Side-chain changes in a minibinder for chorismate mutase AroH

An arginine stands among the glutamates of one helix of chorismate mutase AroH, a turn away from an exposed leucine. An 88-residue minibinder is modelled against this mixed charged and nonpolar surface.

Target sequence: MVRGIRGAITVEEDTPEAIHQATRELLLKMLEANGIQSHEELAAIIFTVTEDLCSAFPAEAARQIGMHRVPLLSAREVPVPGSLPRVIRVLALWNADVPQEAVKHVYLREAVRLRPDLESAQ

Starting binder sequence: NIYENTVRYLRKDIAIIQQRLERRRAAIAAGVPPQDGQQAQQGQQEQGQPGQPTPEQAARSQAILRFIRRAKEDLEEYTRKDEAVQAQ

This is the structural model for those sequences.
């Protein structure tokens, strides 16, 4: 069975170090929240970045934390006017036998505004 | 474990960025445009008086300091978690 884990985080500036540090923080919190102890539990990870982030691939951060066997894809986020700037979004595909409601989605920094259960969610 | 590689990369990032900040501060003190790699690659240079950073130079130095502070906090957190996993 495969489950999707959503994640999002904002980045203060467009630099490789800031993008990678934010992405590593997000990925680790996603693993922790779902009790994932091995990267082999992940089938793939898809990243999107808003158009104001272009100095690095967030997928490199996954390799930096040791996800060498996990397929990774970085893509451009849909550029909806007025949307939250400098956002990295993650969709992780997790090989797990858990119900949908048991999956823990992670929203960090200003990306807490993107949570579906918030009134101001984007 | 999932923390071990992150701790290694955080140490590397902190060292690189601290050296970049040190070079930047020396250039500003001398009144020379800072030559940290990203700005030099973009060809955009701000030049101030010796010891008197421009508002843009000051803002960028503060951003670097904030990054270093956050990275050090993360390093402490993930080092503790790495140690806790190894103790089990």
């Amino acid at each position: 069975m495969v489950r999707g884990i959503r994640g999002a985080i904002t980045v203060e500036e467009d630099t490789p170090e800031a993008i990678h540090q934010a992405t590593r923080e997000l990925l680790l919190k996603m693993l922790e929240a779902n009790g994932i102890q091995s990267h082999e539990e992940l089938a793939a990870i898809i990243f999107t970045v808003t158009e104001d982030l272009c100095s690095a691939f967030p997928a490199e951060a996954a390799r930096q934390i040791g996800m060498h066997r996990v397929p990774l894809l970085s893509a451009r986020e849909v550029p909806v006017p007025g949307s939250l700037p400098r956002v990295i979004r993650v969709l992780a595909l997790w090989n797990a036998d858990v119900p949908q409601e048991a999956v823990k989605h992670v929203y960090l920094r200003e990306a807490v505004r993107l949570r579906p259960d918030l009134e101001s969610a984007q | 474990n999932i923390y071990e590689n992150t701790v290694r990369y955080l140490r590397k990032d902190i060292a690189i960025i601290q050296q970049r900040l040190e070079r930047r501060r020396a250039a500003i003190a001398a009144g020379v445009p800072p030559q940290d790699g990203q700005q030099a690659q973009q060809g955009q240079q701000e030049q101030g008086q010796p010891g008197q950073p421009t508002p843009e130079q000051a803002a960028r130095s503060q951003a670097i300091l904030r990054f270093i502070r956050r990275a050090k906090e993360d390093l402490e957190e993930y080092t503790r978690k790495d140690e806790a996993v190894q103790a089990q």

The binder's first helix lies across target Glu17, Arg24, Leu28 and Ile65, while its third runs from target Glu12 past Gln21 to Lys29 and Glu32. All structures here, and all verdicts on whether binding rises, falls or holds, come from computation rather than measurement. Changes always refer to binder residues, and each design is built from and compared with the best so far, called the incumbent.

1. Q: What does Ile64Thr do to the starting binder? A: Predicted affinity is far higher, and this design becomes the incumbent. Ile64, in the binder's third helix, has no stable partner, whereas threonine forms a hydrogen bond with Glu13 in a target loop. A small hydroxyl-bearing side chain probably suits this acidic edge better than a hydrocarbon does.

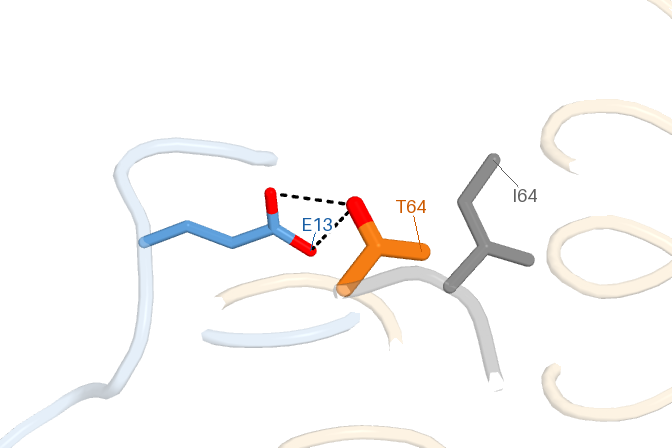
Ile64Thr beside target Glu13, with the old side chain gray, the new one orange and the target residue blue. Throughout, dashed lines are the polar contacts of just the one model drawn; some don't hold up in repeat predictions, and the text doesn't count them.

2. Q: How does Asp74Glu, further along the third helix, fare? A: Predicted affinity decreases sharply, so the incumbent stays. Binder Asp74 hydrogen-bonds to target Gln21 while lying near the like-charged Glu25. The variant cannot be placed reliably on the target, but one possibility is that the longer acid fits less comfortably beside Glu25.

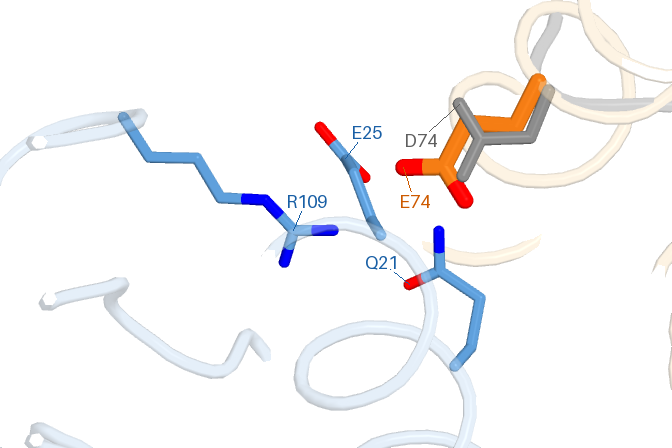
Asp74Glu with target Gln21, Glu25 and Arg109.

3. Q: What happens with the pair Arg66Lys/Asp74Glu? A: It is expected to reduce affinity greatly and is set aside. In the incumbent, binder Arg66 rests against target Glu12 and forms a salt bridge with it. Lysine keeps the charge, yet no dependable binding geometry emerges. Since Asp74Glu alone is enough for a large predicted loss, the lysine's own effect is unknown.

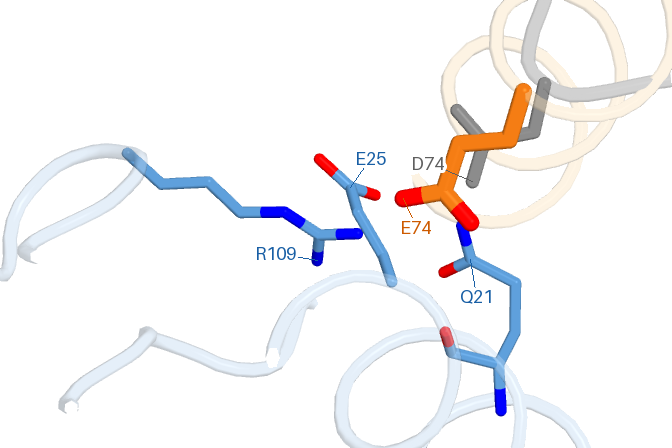
The Asp74Glu change of this pair, near target Gln21, Glu25 and Arg109.

4. Q: Does Ile17Glu/Arg20Val, in the first helix, alter the prediction? A: The pair is predicted to be roughly neutral, and the incumbent is retained. Binder Ile17 packs against target Glu17 and binder Arg20 forms a salt bridge with it, while neither replacement keeps a steady contact. A new bridge from binder Arg66 to target Glu13 may compensate, or the lost contacts may simply contribute little.

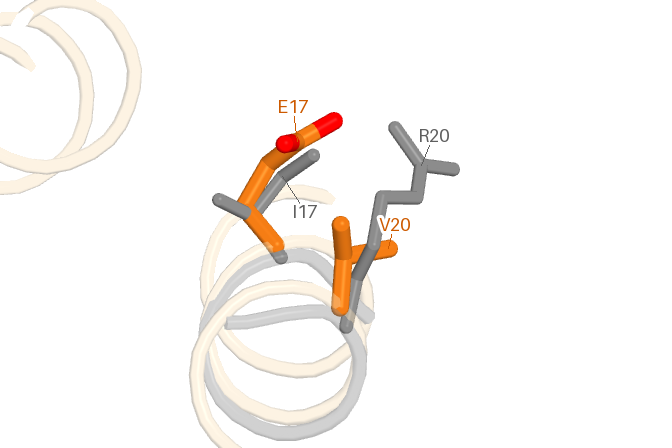
Ile17Glu/Arg20Val, with no target residue near enough to be drawn.

5. Q: What follows from the charge reversal Arg70Glu? A: Predicted affinity is much lower, and the change is dropped. Arg70, in the binder's third helix, bridges to target Glu12 and lies against target Arg109 despite their shared charge. Glutamate might seem a good partner for Arg109, but the modelled complex becomes uncertain. Turning the attraction to Glu12 into repulsion likely outweighs any such gain.

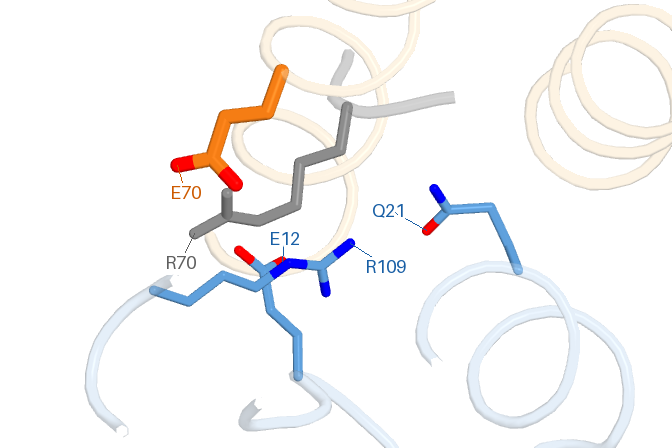
Arg70Glu among target Glu12, Gln21 and Arg109.

6. Q: How does Leu10Phe/Ile17Val/Gln38Ile compare with the incumbent? A: It is predicted to be strongly deleterious and is not kept. Binder Leu10 only grazes target Gln21 and Arg24, Ile17 meets target Glu17, and Gln38, in the second helix, brushes target Ser55. The variant has no trustworthy placement. Position 17 tolerates a change in design 4, which casts suspicion on the bulky phenylalanine or the new isoleucine, but these light contacts do not explain the loss.

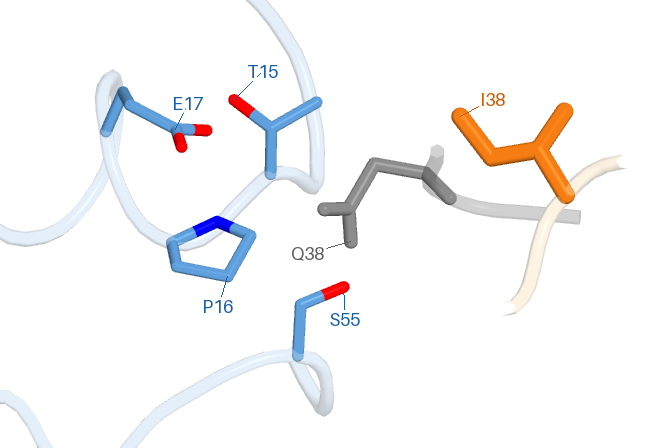
Gln38Ile with target Thr15, Pro16, Glu17 and Ser55.

7. Q: What is the effect of Asp13Ala/Phe67Arg/Asp74His? A: Predicted affinity decreases, leaving the incumbent in place. Alanine gives up binder Asp13's salt bridge to target Arg24 and its packing against Glu17. Binder Phe67 covers target Glu17, Ala18 and Gln21, whereas arginine reaches only Glu17, though it adds a salt bridge there. Histidine keeps the hydrogen bond to target Gln21 and packs against it. The lost Arg24 bridge and aromatic cover are plausible costs, but neither is isolated.

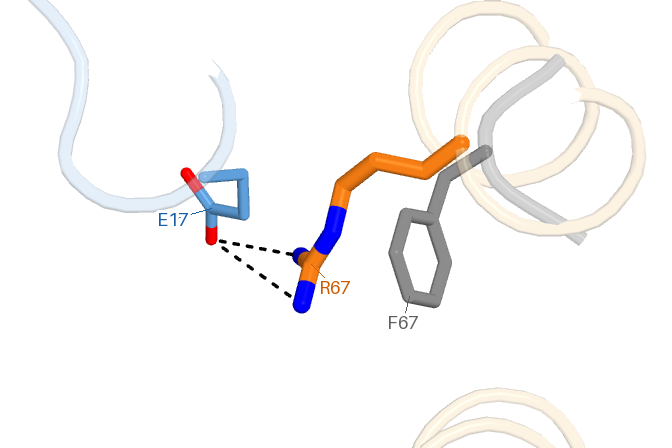
Phe67Arg next to target Glu17.

8. Q: Where does Tyr78Asp rank? A: Far below the incumbent in predicted affinity, so tyrosine stays. This ring in the binder's third helix lies against target Leu28, and with aspartate the binding arrangement is unresolved. A short, charged side chain is presumably poor cover for leucine, particularly with target Glu25 and Glu32 nearby.

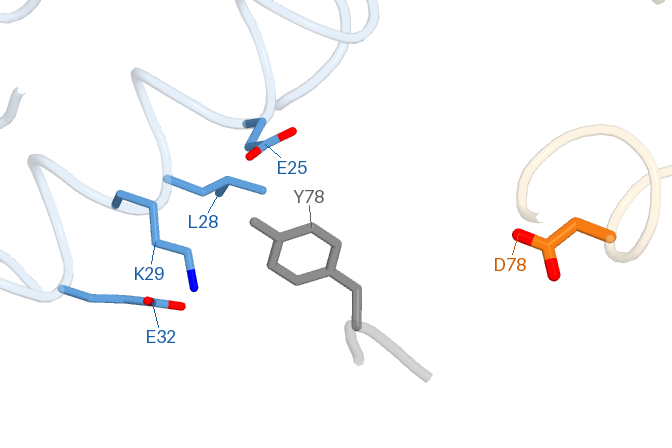
Tyr78Asp facing target Glu25, Leu28, Lys29 and Glu32.

9. Q: What comes of Tyr9Leu/Ala63Leu/Arg70Pro? A: Predicted affinity decreases steeply, and none of the changes is carried forward. In the incumbent, Tyr9 leans on target Gln64, Ala63 skims target Glu12 and Glu13, and Arg70 pairs with Glu12. The variant yields no convincing complex. Proline removes that salt bridge and tends to disrupt helices, making it a likely contributor, though the leucines may also matter.

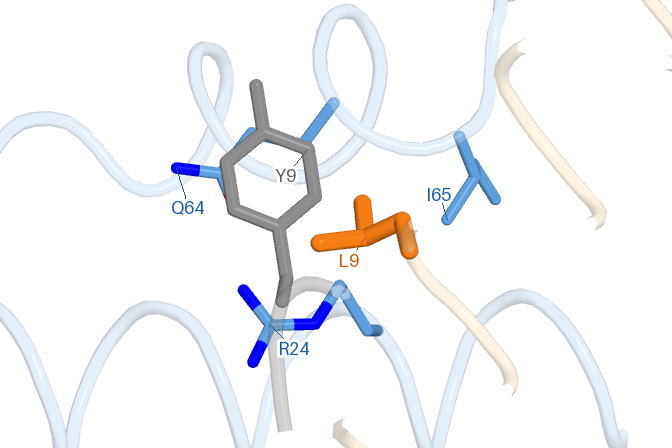
Tyr9Leu with target Arg24, Gln64 and Ile65.

10. Q: How do the adjacent changes Glu77Phe/Tyr78Phe perform? A: They are expected to reduce affinity severely, and the incumbent stands. Binder Glu77 forms a salt bridge with target Lys29, although it also sits near the like-charged Glu32. Phenylalanine cannot make that bridge, while at position 78 it retains a ring that could still meet target Leu28. The missing bridge is a reasonable suspect, but without a reliable model or separate changes, the lost hydroxyl cannot be excluded.

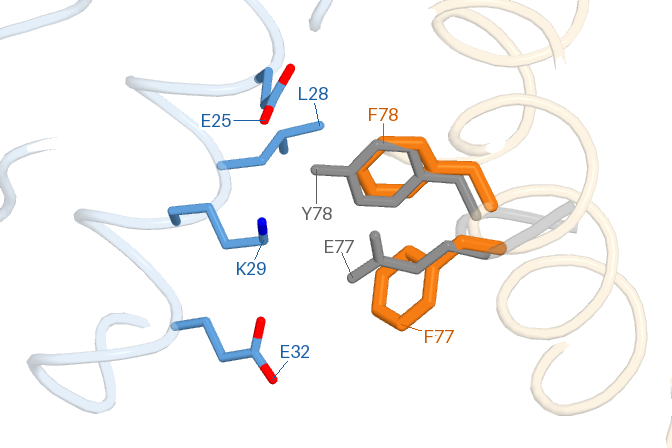
Glu77Phe/Tyr78Phe opposite target Glu25, Leu28, Lys29 and Glu32.

11. Q: What about Arg60Lys/Ala63Lys/Arg70Pro, all in the third helix? A: Predicted affinity is far lower, so the design is discarded. Binder Arg60 has only a glancing contact with target Glu13, as Ala63 does with Glu12 and Glu13. Lysines would seem to complement these acids, yet the binder's position becomes uncertain. Designs 5 and 9 also replace Arg70 and fare similarly, which points to that loss as a common cause.

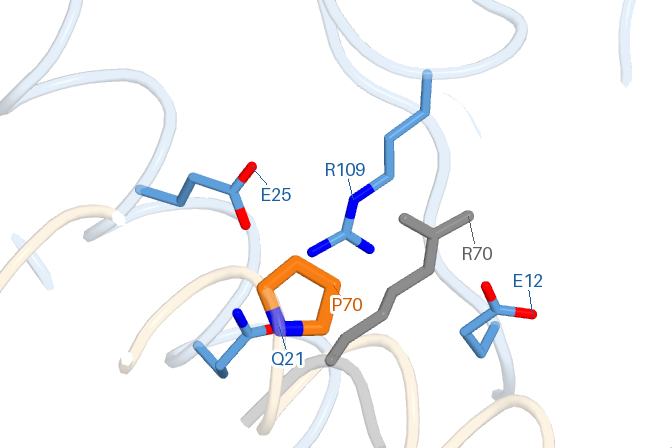
Arg70Pro with target Glu12, Gln21, Glu25 and Arg109.

12. Q: How does the binder respond to Tyr3Phe/Tyr9Asn/Asp13Gly? A: The set is predicted to be highly deleterious and is left behind. It removes the hydroxyl of binder Tyr3, a residue that hydrogen-bonds to target Glu32 in the starting model, along with Tyr9's ring against target Gln64 and Asp13's bridge to target Arg24. Glycine may also loosen the first helix. No clear binding mode remains, and the blame cannot be divided.

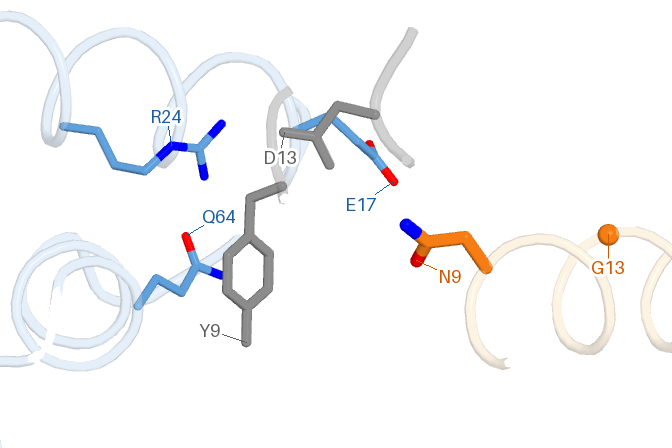
Tyr9Asn/Asp13Gly near target Glu17, Arg24 and Gln64.

13. Q: What does Ile2Lys do at the start of the first helix? A: Predicted affinity is essentially unchanged, and the incumbent keeps its isoleucine. Binder Ile2 touches target Leu28 and His39, while lysine touches Leu28 and Leu31. Elsewhere, binder Phe67 gains contact with target Glu12. The hydrocarbon stem of lysine apparently provides comparable packing.

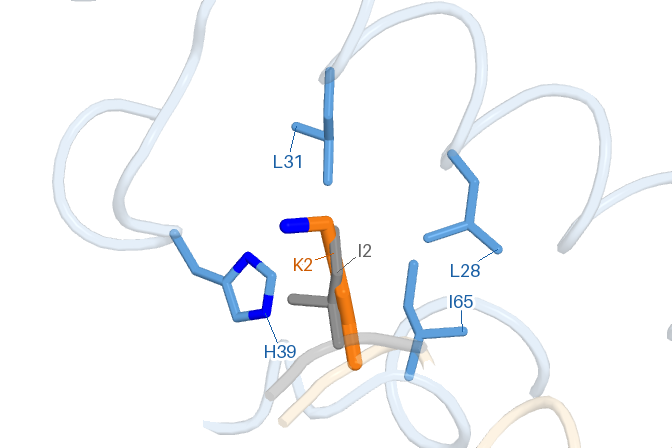
Ile2Lys among target Leu28, Leu31, His39 and Ile65.

14. Q: What is the outcome of Glu56Ala/Asp74Glu? A: Predicted affinity is lower, and the pair is not adopted. Binder position 56 has no lasting target contact with either side chain. Binder Glu74 here keeps the hydrogen bond to target Gln21 but now presses against the like-charged Glu25. That fits the repulsion suggested in design 2, although the contacts do not explain why this loss is milder.

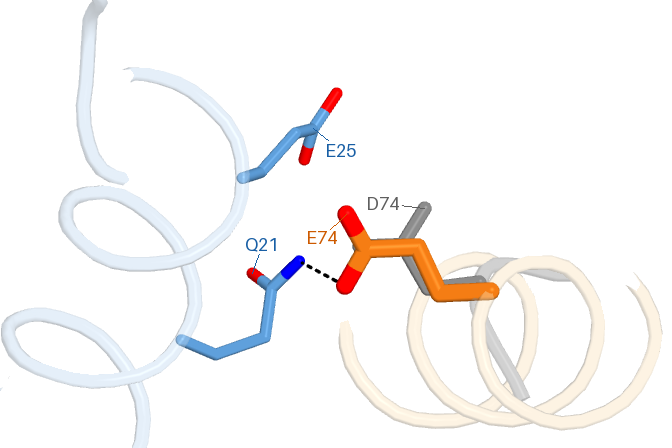
Asp74Glu beside target Gln21 and Glu25.

15. Q: How does Thr6Met/Arg20Asn, in the first helix, compare? A: It is expected to enhance affinity and becomes the incumbent. Binder Thr6 meets target Leu28, whereas the longer methionine spans both Leu28 and Arg24. Nearby, binder Ile2 trades target His39 for Ile65, Tyr3 gains target Leu28, and Tyr9 gains target Arg24. Asparagine forfeits the salt bridge to target Glu17, so broader packing around position 6 is the likelier source of the gain, though neither change is tested alone.

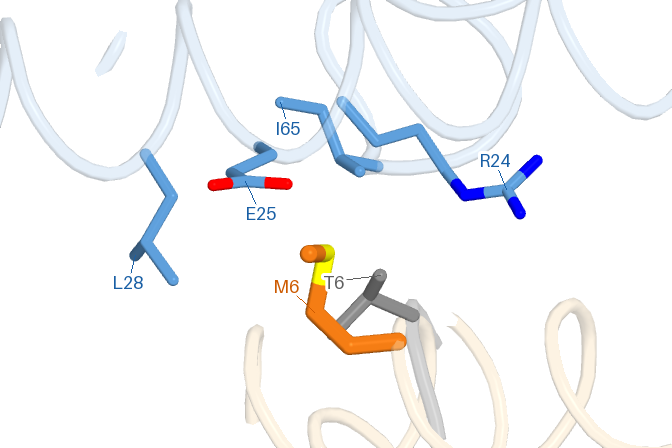
Thr6Met with target Arg24, Glu25, Leu28 and Ile65.

16. Q: What results from Asn5Arg/Met6Glu/Asn20Arg? A: Predicted affinity increases, and all three changes are kept. Binder Asn5 hardly reaches target Gln64, Ile65 and Gly66, while arginine settles against Ile65. Binder Glu6 preserves methionine's packing against target Arg24 and Leu28 and adds a salt bridge to Arg24. The restored Arg20 again pairs with target Glu17. Elsewhere, binder Arg70 and Asp74 gain packing with target Glu12 and Glu25, respectively, while binder Tyr3 and Ile17 lose theirs with target Leu28 and Thr15. Better charge pairing may explain the advance, but the credit belongs to the set.

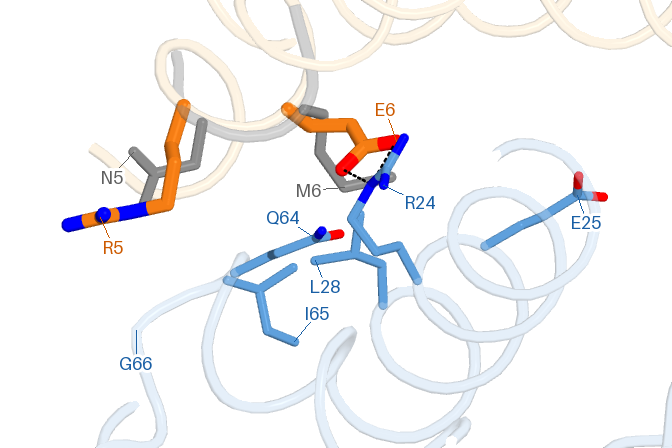
Asn5Arg/Met6Glu with target Arg24, Glu25, Leu28, Gln64, Ile65 and Gly66.

Design 16 ranks best overall. It differs from the starting binder by Asn5Arg/Thr6Glu/Ile64Thr, and its predicted affinity is far higher.

Final binder sequence: NIYEREVRYLRKDIAIIQQRLERRRAAIAAGVPPQDGQQAQQGQQEQGQPGQPTPEQAARSQATLRFIRRAKEDLEEYTRKDEAVQAQ

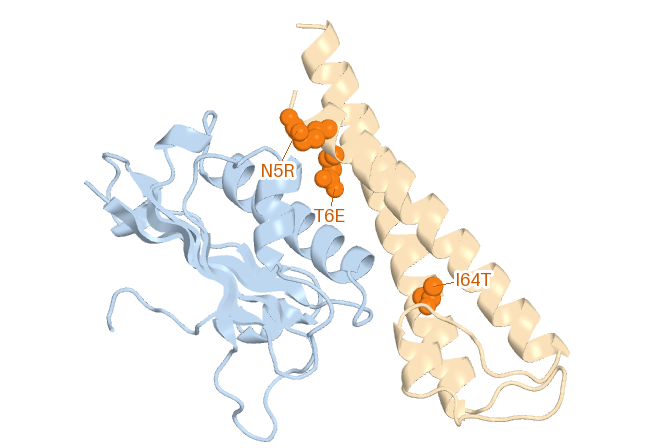
The whole final complex, with the target pale blue, the binder pale orange and side chains that differ from the start as orange spheres.

The predictions favor a binder whose two contacting helices pair with the target's charges while covering its nonpolar patches. On the third helix, the clearest preference is threonine over isoleucine at position 64, giving a hydrogen bond to target Glu13. Single changes also support binder Arg70 against target Glu12, the short Asp74 against target Gln21, and the aromatic Tyr78 over target Leu28. Support for binder Phe67 across target Ala18 and Gln21, and for binder Glu77 opposite target Lys29, comes only from combined changes.

On the first helix, again judging from combinations, the predictions favor a side chain at position 6 long enough to span target Arg24 and Leu28, acids at positions 6 and 13 to pair with Arg24, and binder Arg5 and Tyr9 against target Ile65 and Gln64. Binder positions 2, 17 and 20 appear more tolerant. The predictions argue against an acid or proline at position 70, a longer acid at 74, aspartate in place of the ring at 78, and combinations that remove the salt bridges to target Arg24 or Lys29.